User: Which surface of MoaD, the molybdenum cofactor biosynthesis protein from Desulfovibrionaceae, does this antibody Fv cover?

Target: MSDTVTIRALATLAPYAPPGGVASVGPGETAGELADRLGIEGEALGAVLVNGNPATLETPLSPGDVVSFVPPITGG

Starting binder: VH: QVQLVQSGAEVKKPGASVKVSCKAFGYTFTDYQIHWVRQAPGQGLEWVGWILPETGVTRYAQKFQGRVTMTRDTSISTAYMELSRLRSDDTAVYYCARPISYIYPRVVAYWGQGTMVTVSS VL: DIQMTQSPSSVSASVGDRVTIACQASQSVSNKLNWYQQRPGKAPQLLIYKASTLASGVPSRFSGSGSGTDFTLTINSLQPEDFATYYCQQVYSGSPTFGGGTKLEIK

Structure prediction before any mutation:
């Protein structure tokens, strides 16, 4: 199993997603930590989903997760 | 085995621009931010900004906003910092640096050898 | 930006001495504080991150403590290679900012 997650960055957040939509993930890395190292500032972020479910910035990530970053102005 | 190798020293006149390169070895270049930090002769360290090579996203210190541009070429694992409208107080050694881990992007641990940029008339 | 104040700006000490360097933030930075060592003519080297975690390969005579606004770097039993300049850096918010440095010189 690769230690990666799939990133979906919607609307105004699209430029922060890696080409190919995949990023490495570290042990216990949270959605908020991933957003931070991708350069997504908290003001630009309205919601986070993990595997289609509402999540928070403190939600730990696992390899194989699908992480969606949604801006405040989209009906995500 | 992680190594960052920077371009050579530069001498510039006020008003010119300089572009410093930083070539990465020994790791997956696109996974880690590249930070730039400068140090004027006899002075302390000053953070300039970072770039994430995977996306090209940048953040710059307010002081440099509008004068600095950070870019990269992922095909040759190289980051660049360009500083424009140079003035004498831009004379400094410019370092590139990589975080200890990508999950600690603000803890830089691997440094280039530094590039001296001298701005004088 | 969060200002970082280091004290003292310089200190003279002898091999074998214990030295303490202080770093104070203008507002809480939690434990998001790094310490760097810079020998003359060399790039900085990471000593400590998260206020107290030693970086790999750093001798155990180095230790860091503190949280919030007040931080301390301690060097036990100074060695000749420890004569250098030391910088703290907050990485909590905004631009990561460095302290002004503490130069540790041989007495």

Reply: It covers two helical patches, P15–Y16 and E33–L38, and the adjoining loops. HC and LC denote the binder's heavy and light chains, unlabelled residues are the target's, and numbering is sequential along each chain.

The contacts come from HC rather than LC. HC W50, HC L52 and HC V57 rest on G39, L38 and Y16, while HC R59 and HC R106 form salt bridges with E41 and D36. Every structure and binding effect here is a computational prediction, not a measurement.

User: Is the interaction likely to be reinforced by HC D31→T + T55→L?

Reply: No, it is likely undermined severely. HC D31 in CDR-H1 starts out grazing S24 and R37, and HC T55 in CDR-H2 skims P15–P18. Leucine may crowd that stretch, but the design has no reliable pose, and neither change is isolated.

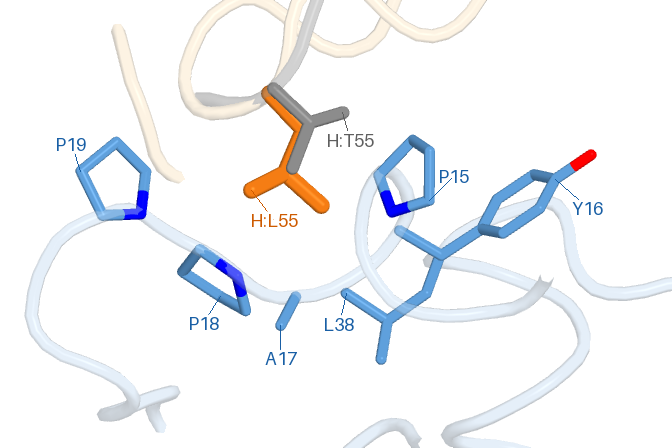
HC T55→L overlaid on the earlier pose near P15–P19 and L38, with the old side chain gray, the new one orange and target residues blue. Throughout, dashed lines are the polar contacts of just the one model drawn; the text counts only contacts that most of the models share.

User: Does HC R59→A impair binding?

Reply: Yes, predicted binding is greatly impaired. This CDR-H2 arginine pairs with E41 and hydrogen-bonds to the G39 backbone. Alanine's methyl group can do neither, which probably explains why no dependable pose emerges.

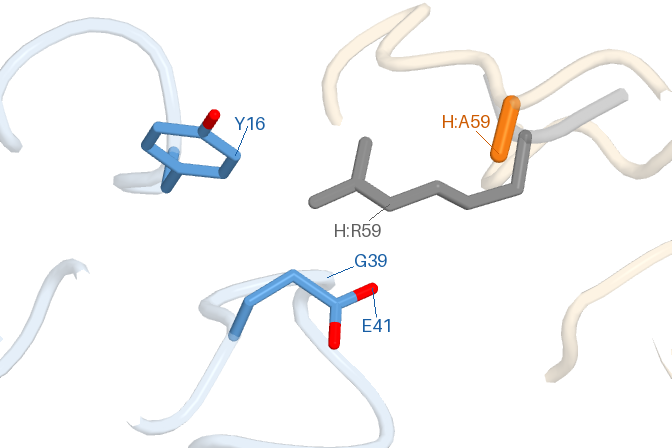
HC R59→A beside Y16, G39 and E41.

User: Will the target be bound less tightly after HC V57→L?

Reply: Yes, far less tightly, by prediction. The CDR-H2 valine sits against Y16. Leucine is also hydrophobic but longer, so it may not fit, though its placement is uncertain.

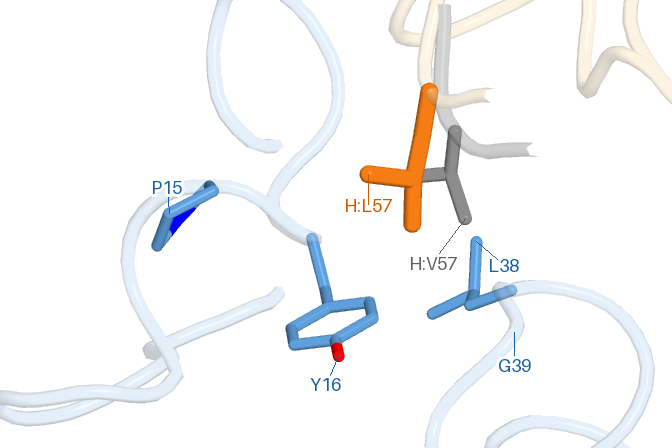
HC V57→L near P15, Y16, L38 and G39.

User: After HC Q33→L + T55→G, does binding go down?

Reply: Yes, computed binding drops sharply, leaving no trustworthy pose. Leucine cannot reproduce the hydrogen bond from HC Q33 in CDR-H1 to the R37 backbone, and glycine may loosen CDR-H2. Either could be responsible.

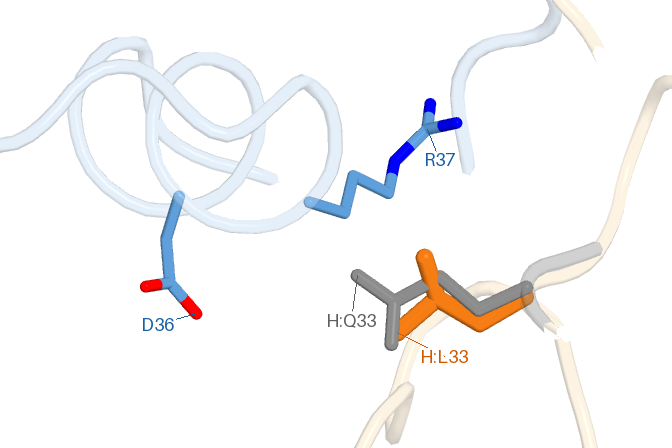
HC Q33→L overlaid on the earlier pose beside D36 and R37.

User: Is HC I103→K likely to reinforce the interaction?

Reply: Yes, it is likely reinforced, and this design becomes the current lead. The CDR-H3 isoleucine lies against E29, whereas lysine lies against E33 and hydrogen-bonds to the G28 backbone. A long, positive side chain plausibly suits this acidic patch. Other contacts shift too: HC D31 reaches M1, and HC Y102 stops resting on V25 and R37.

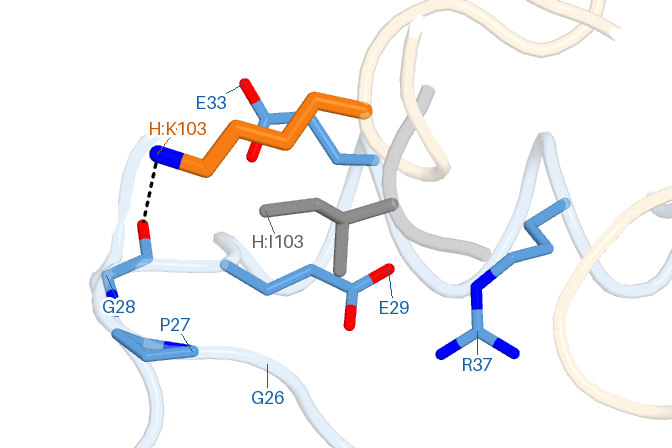
HC I103→K near G28, E29 and E33.

User: Does HC Y102→I impair the current lead's binding?

Reply: Yes, modelled binding is impaired. This CDR-H3 tyrosine covers M1, G26 and E29 and hydrogen-bonds to the P27 backbone. Isoleucine meets only R37, and hydrogen bonds elsewhere to the M1 and S24 backbones disappear. A broad ring seems to span this loop better.

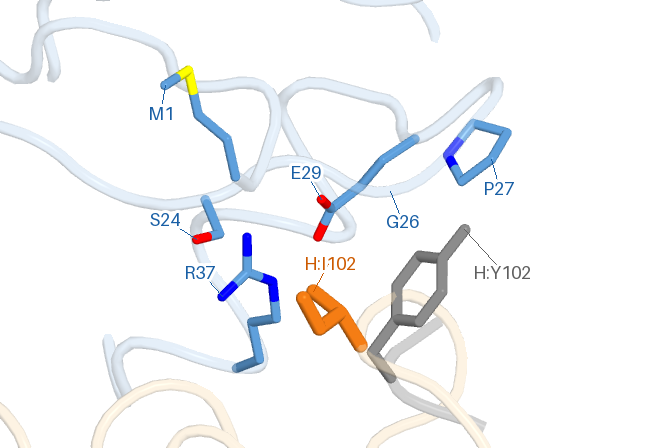
HC Y102→I among M1, G26, P27, E29 and R37.

User: Will the target be held less tightly after HC D31→Y + E54→Q?

Reply: Yes, the expected hold is much weaker. HC D31 hydrogen-bonds to the M1 backbone, while HC E54 in CDR-H2 hydrogen-bonds to S24 and pairs with R37. Their replacements simply lean on S24 and P18, respectively, and HC K103 loses its bond to G28. Giving up these polar links is the probable cost.

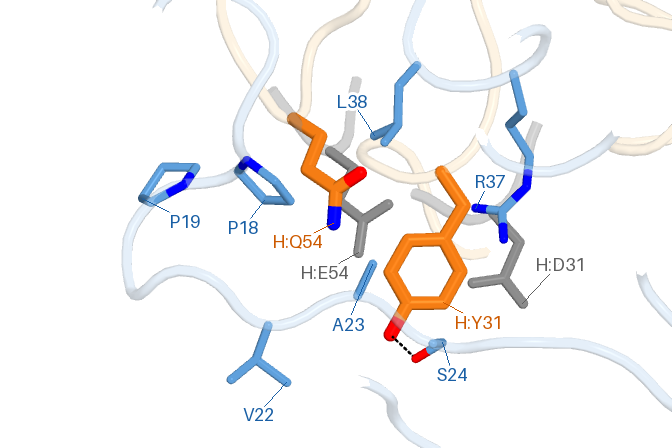
HC D31→Y + E54→Q near P18, S24 and R37.

User: With HC D31→E + Y102→F, does binding go down?

Reply: No, predicted binding goes up instead, and both changes join the current lead. The longer glutamate trades M1 for a hydrogen bond to S24. Phenylalanine, lacking the hydroxyl, has no bond to P27 and settles on S24, V25 and R37. Meanwhile HC E54 gains P18 but loses its R37 salt bridge. The ring may fit better here, but neither change can be credited alone.

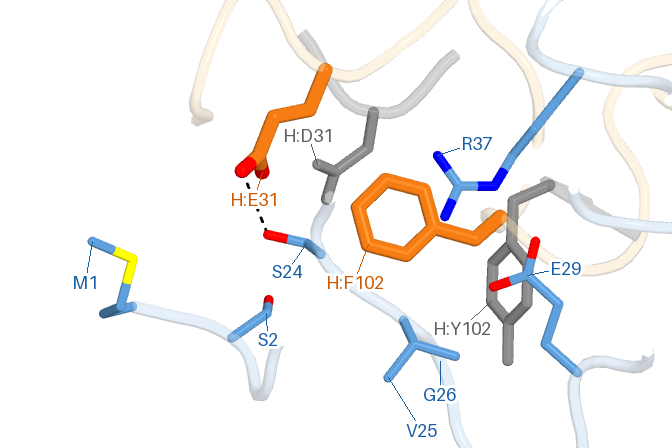
HC D31→E + Y102→F near M1, S24, V25 and R37.

User: Is the interaction likely to be strengthened by HC T55→E?

Reply: No, it is likely much weakened, with no convincing pose. Threonine only brushes P15–P18, and a larger, charged side chain may be hard to accommodate beside that mostly nonpolar stretch.

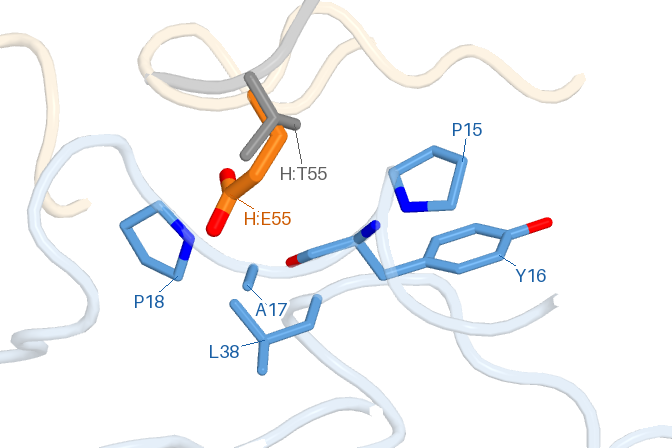
HC T55→E overlaid on the earlier pose near P15–P18 and L38.

User: Does HC Q33→F + K103→V impair binding?

Reply: Yes, computed binding is badly impaired. Phenylalanine touches R37 without glutamine's hydrogen bond. Valine rests on E29, giving up lysine's bond to G28 and the E33 salt bridge it makes in the current lead. HC R59 also loses its bond to G39. Nonpolar contact apparently cannot replace these links.

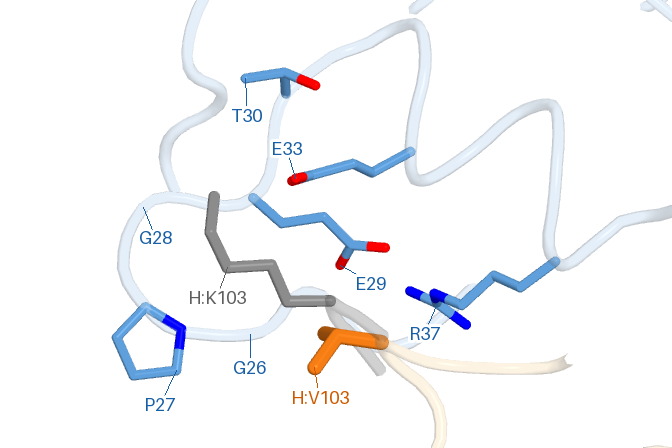
HC K103→V near G28, E29 and E33.

User: Will the target be bound less tightly after HC Q33→E + K103→N?

Reply: Yes, far less tightly in the prediction, and the pose is unresolved. Glutamine's bond to the R37 backbone and lysine's pairing with E33 are both at stake. Adding a negative charge while removing a positive one probably suits the neighbourhood of E33 and D36 poorly.

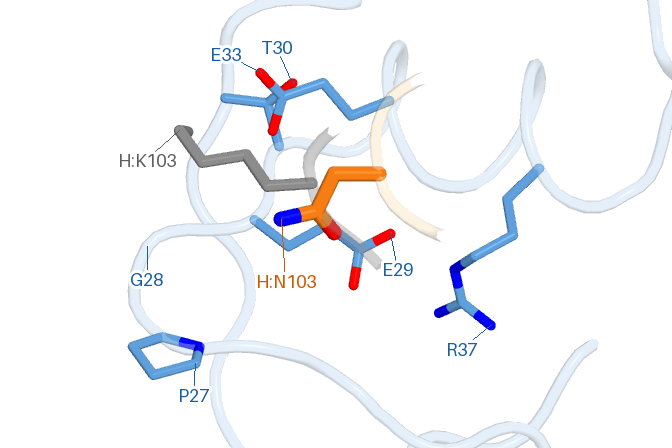
HC K103→N near G28, E29, E33 and R37.

User: After HC R59→L + F102→Q, does binding fall?

Reply: Yes, expected binding falls steeply, and the new contacts cannot be placed reliably. Leucine cannot form a salt bridge with E41, echoing the alanine design, while glutamine removes the ring covering S24, V25 and R37. Both losses may contribute.

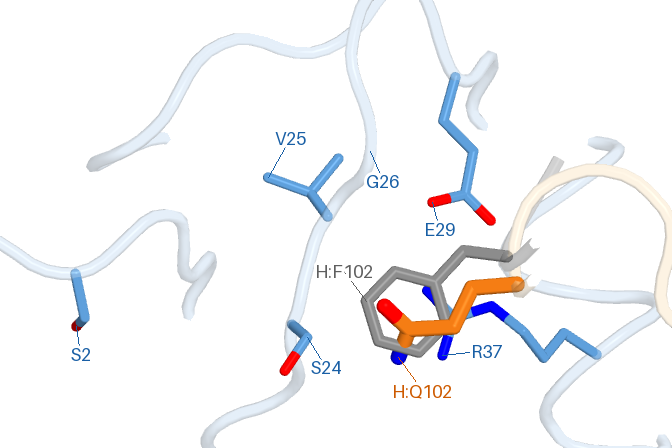
HC F102→Q near S24, V25 and R37.

User: Is the interaction likely to be reinforced by HC P105→T?

Reply: Yes, it is likely reinforced, so the current lead takes this change. Both residues sit against D36 and R37 from CDR-H3, so the contacts do not explain the gain. Replacing proline might let the loop relax.

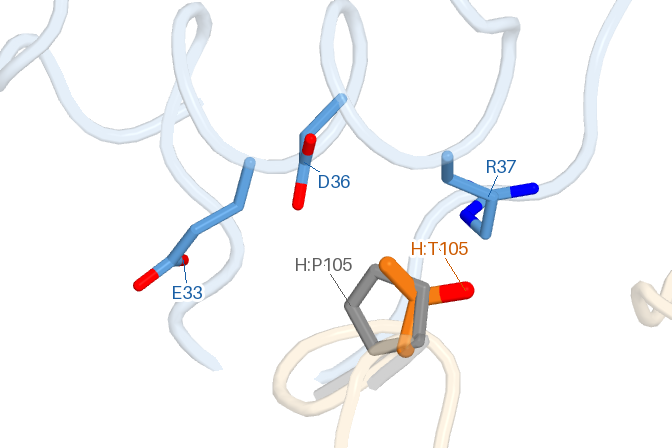
HC P105→T beside E33, D36 and R37.

User: Does HC F102→Y + T105→K impair binding?

Reply: Yes, modelled binding suffers greatly, and no clear pose remains. The old residues both touch R37, which a lysine might crowd or repel. Tyrosine is tolerated in earlier designs, making lysine the likelier cause, though it is not isolated.

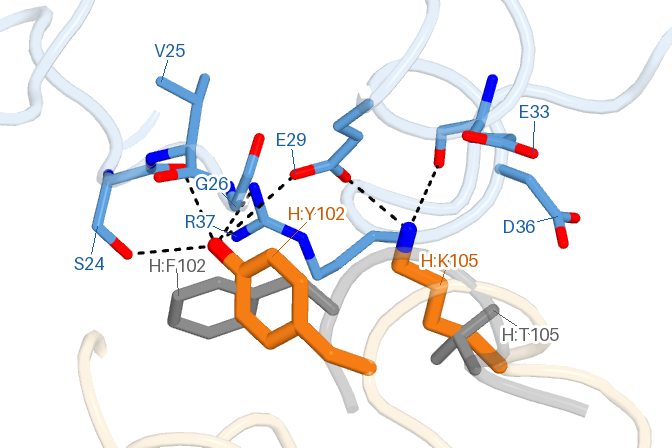
HC F102→Y + T105→K near S24, V25, D36 and R37.

User: Will the target be held less tightly after HC F102→P?

Reply: Yes, the predicted hold is far weaker. Proline touches R37 and hydrogen-bonds to it through its own backbone, but gives up S24 and V25, and HC E31 loses its bond to S24. As with isoleucine, the ring's coverage seems to be missed.

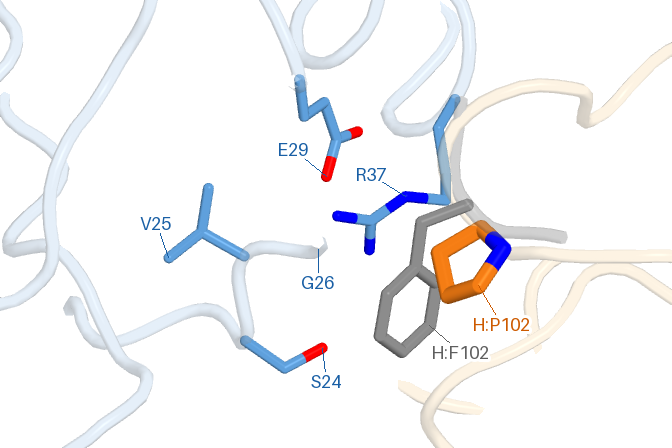
HC F102→P near S24, V25 and R37.

User: With HC T55→S + F102→P, does binding go down?

Reply: Yes, computed binding is far below the current lead's, with no credible pose. Proline again removes the ring from S24 and V25 and is damaging alone, so the effect of serine beside P15–P18 is unclear.

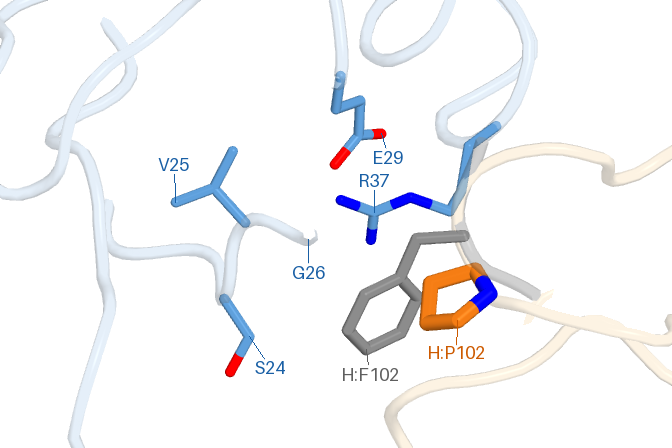
HC F102→P overlaid on the earlier pose near S24, V25 and R37.

User: Is HC E31→L likely to reinforce the interaction?

Reply: No, it is likely undermined greatly. Leucine lies against S24 and R37 but cannot keep glutamate's hydrogen bond to S24. Although HC E54 picks up bonds to S24, HC F102 loses contact with it. Position HC 31 appears to favor an acidic side chain.

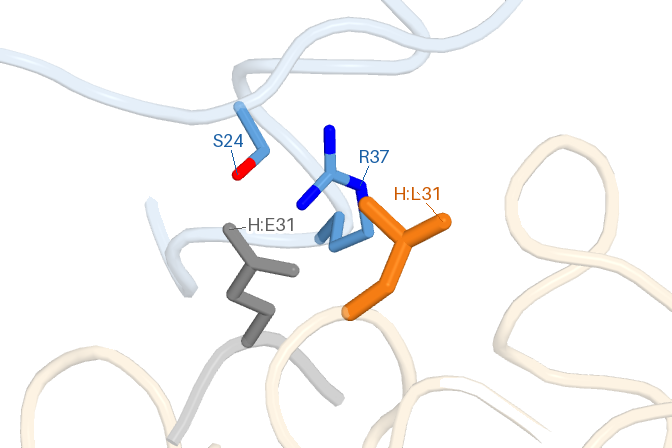
HC E31→L beside S24 and R37.

User: Which design comes out best overall?

Reply: The one carrying HC D31→E + Y102→F + I103→K + P105→T, with LC unchanged. It is predicted to bind far better than the start, with a confidently modelled interface.

Its sequence: VH: QVQLVQSGAEVKKPGASVKVSCKAFGYTFTEYQIHWVRQAPGQGLEWVGWILPETGVTRYAQKFQGRVTMTRDTSISTAYMELSRLRSDDTAVYYCARPISFKYTRVVAYWGQGTMVTVSS VL: DIQMTQSPSSVSASVGDRVTIACQASQSVSNKLNWYQQRPGKAPQLLIYKASTLASGVPSRFSGSGSGTDFTLTINSLQPEDFATYYCQQVYSGSPTFGGGTKLEIK

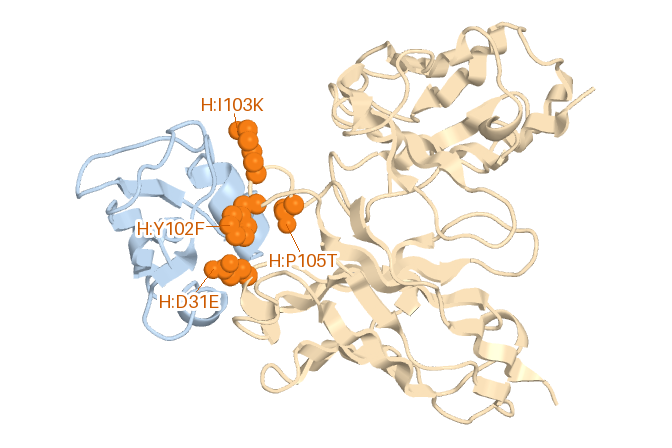
The whole final complex, with the target pale blue, the binder pale orange and the changed side chains as orange spheres.

User: What does this target want from a binder?

Reply: The predictions favor positive side chains facing its acidic residues: HC R59 at E41, HC K103 at E33 and HC R106 at D36, though the last is never varied. They favor an aromatic ring at HC 102 over S24, V25 and R37, with phenylalanine doing best alongside a glutamate at HC 31 that bonds to S24. Compact residues suit the other sites, with valine at HC 57 against Y16 and threonine at HC 105 against D36 and R37.

They disfavor removing the HC 59 charge or the HC 102 ring, placing leucine at HC 31 or HC 57, and putting glutamate at HC 55. Keeping HC Q33, which hydrogen-bonds to the D36 and R37 backbone, and HC E54 beside P18 also looks preferable, although that evidence comes only from paired changes.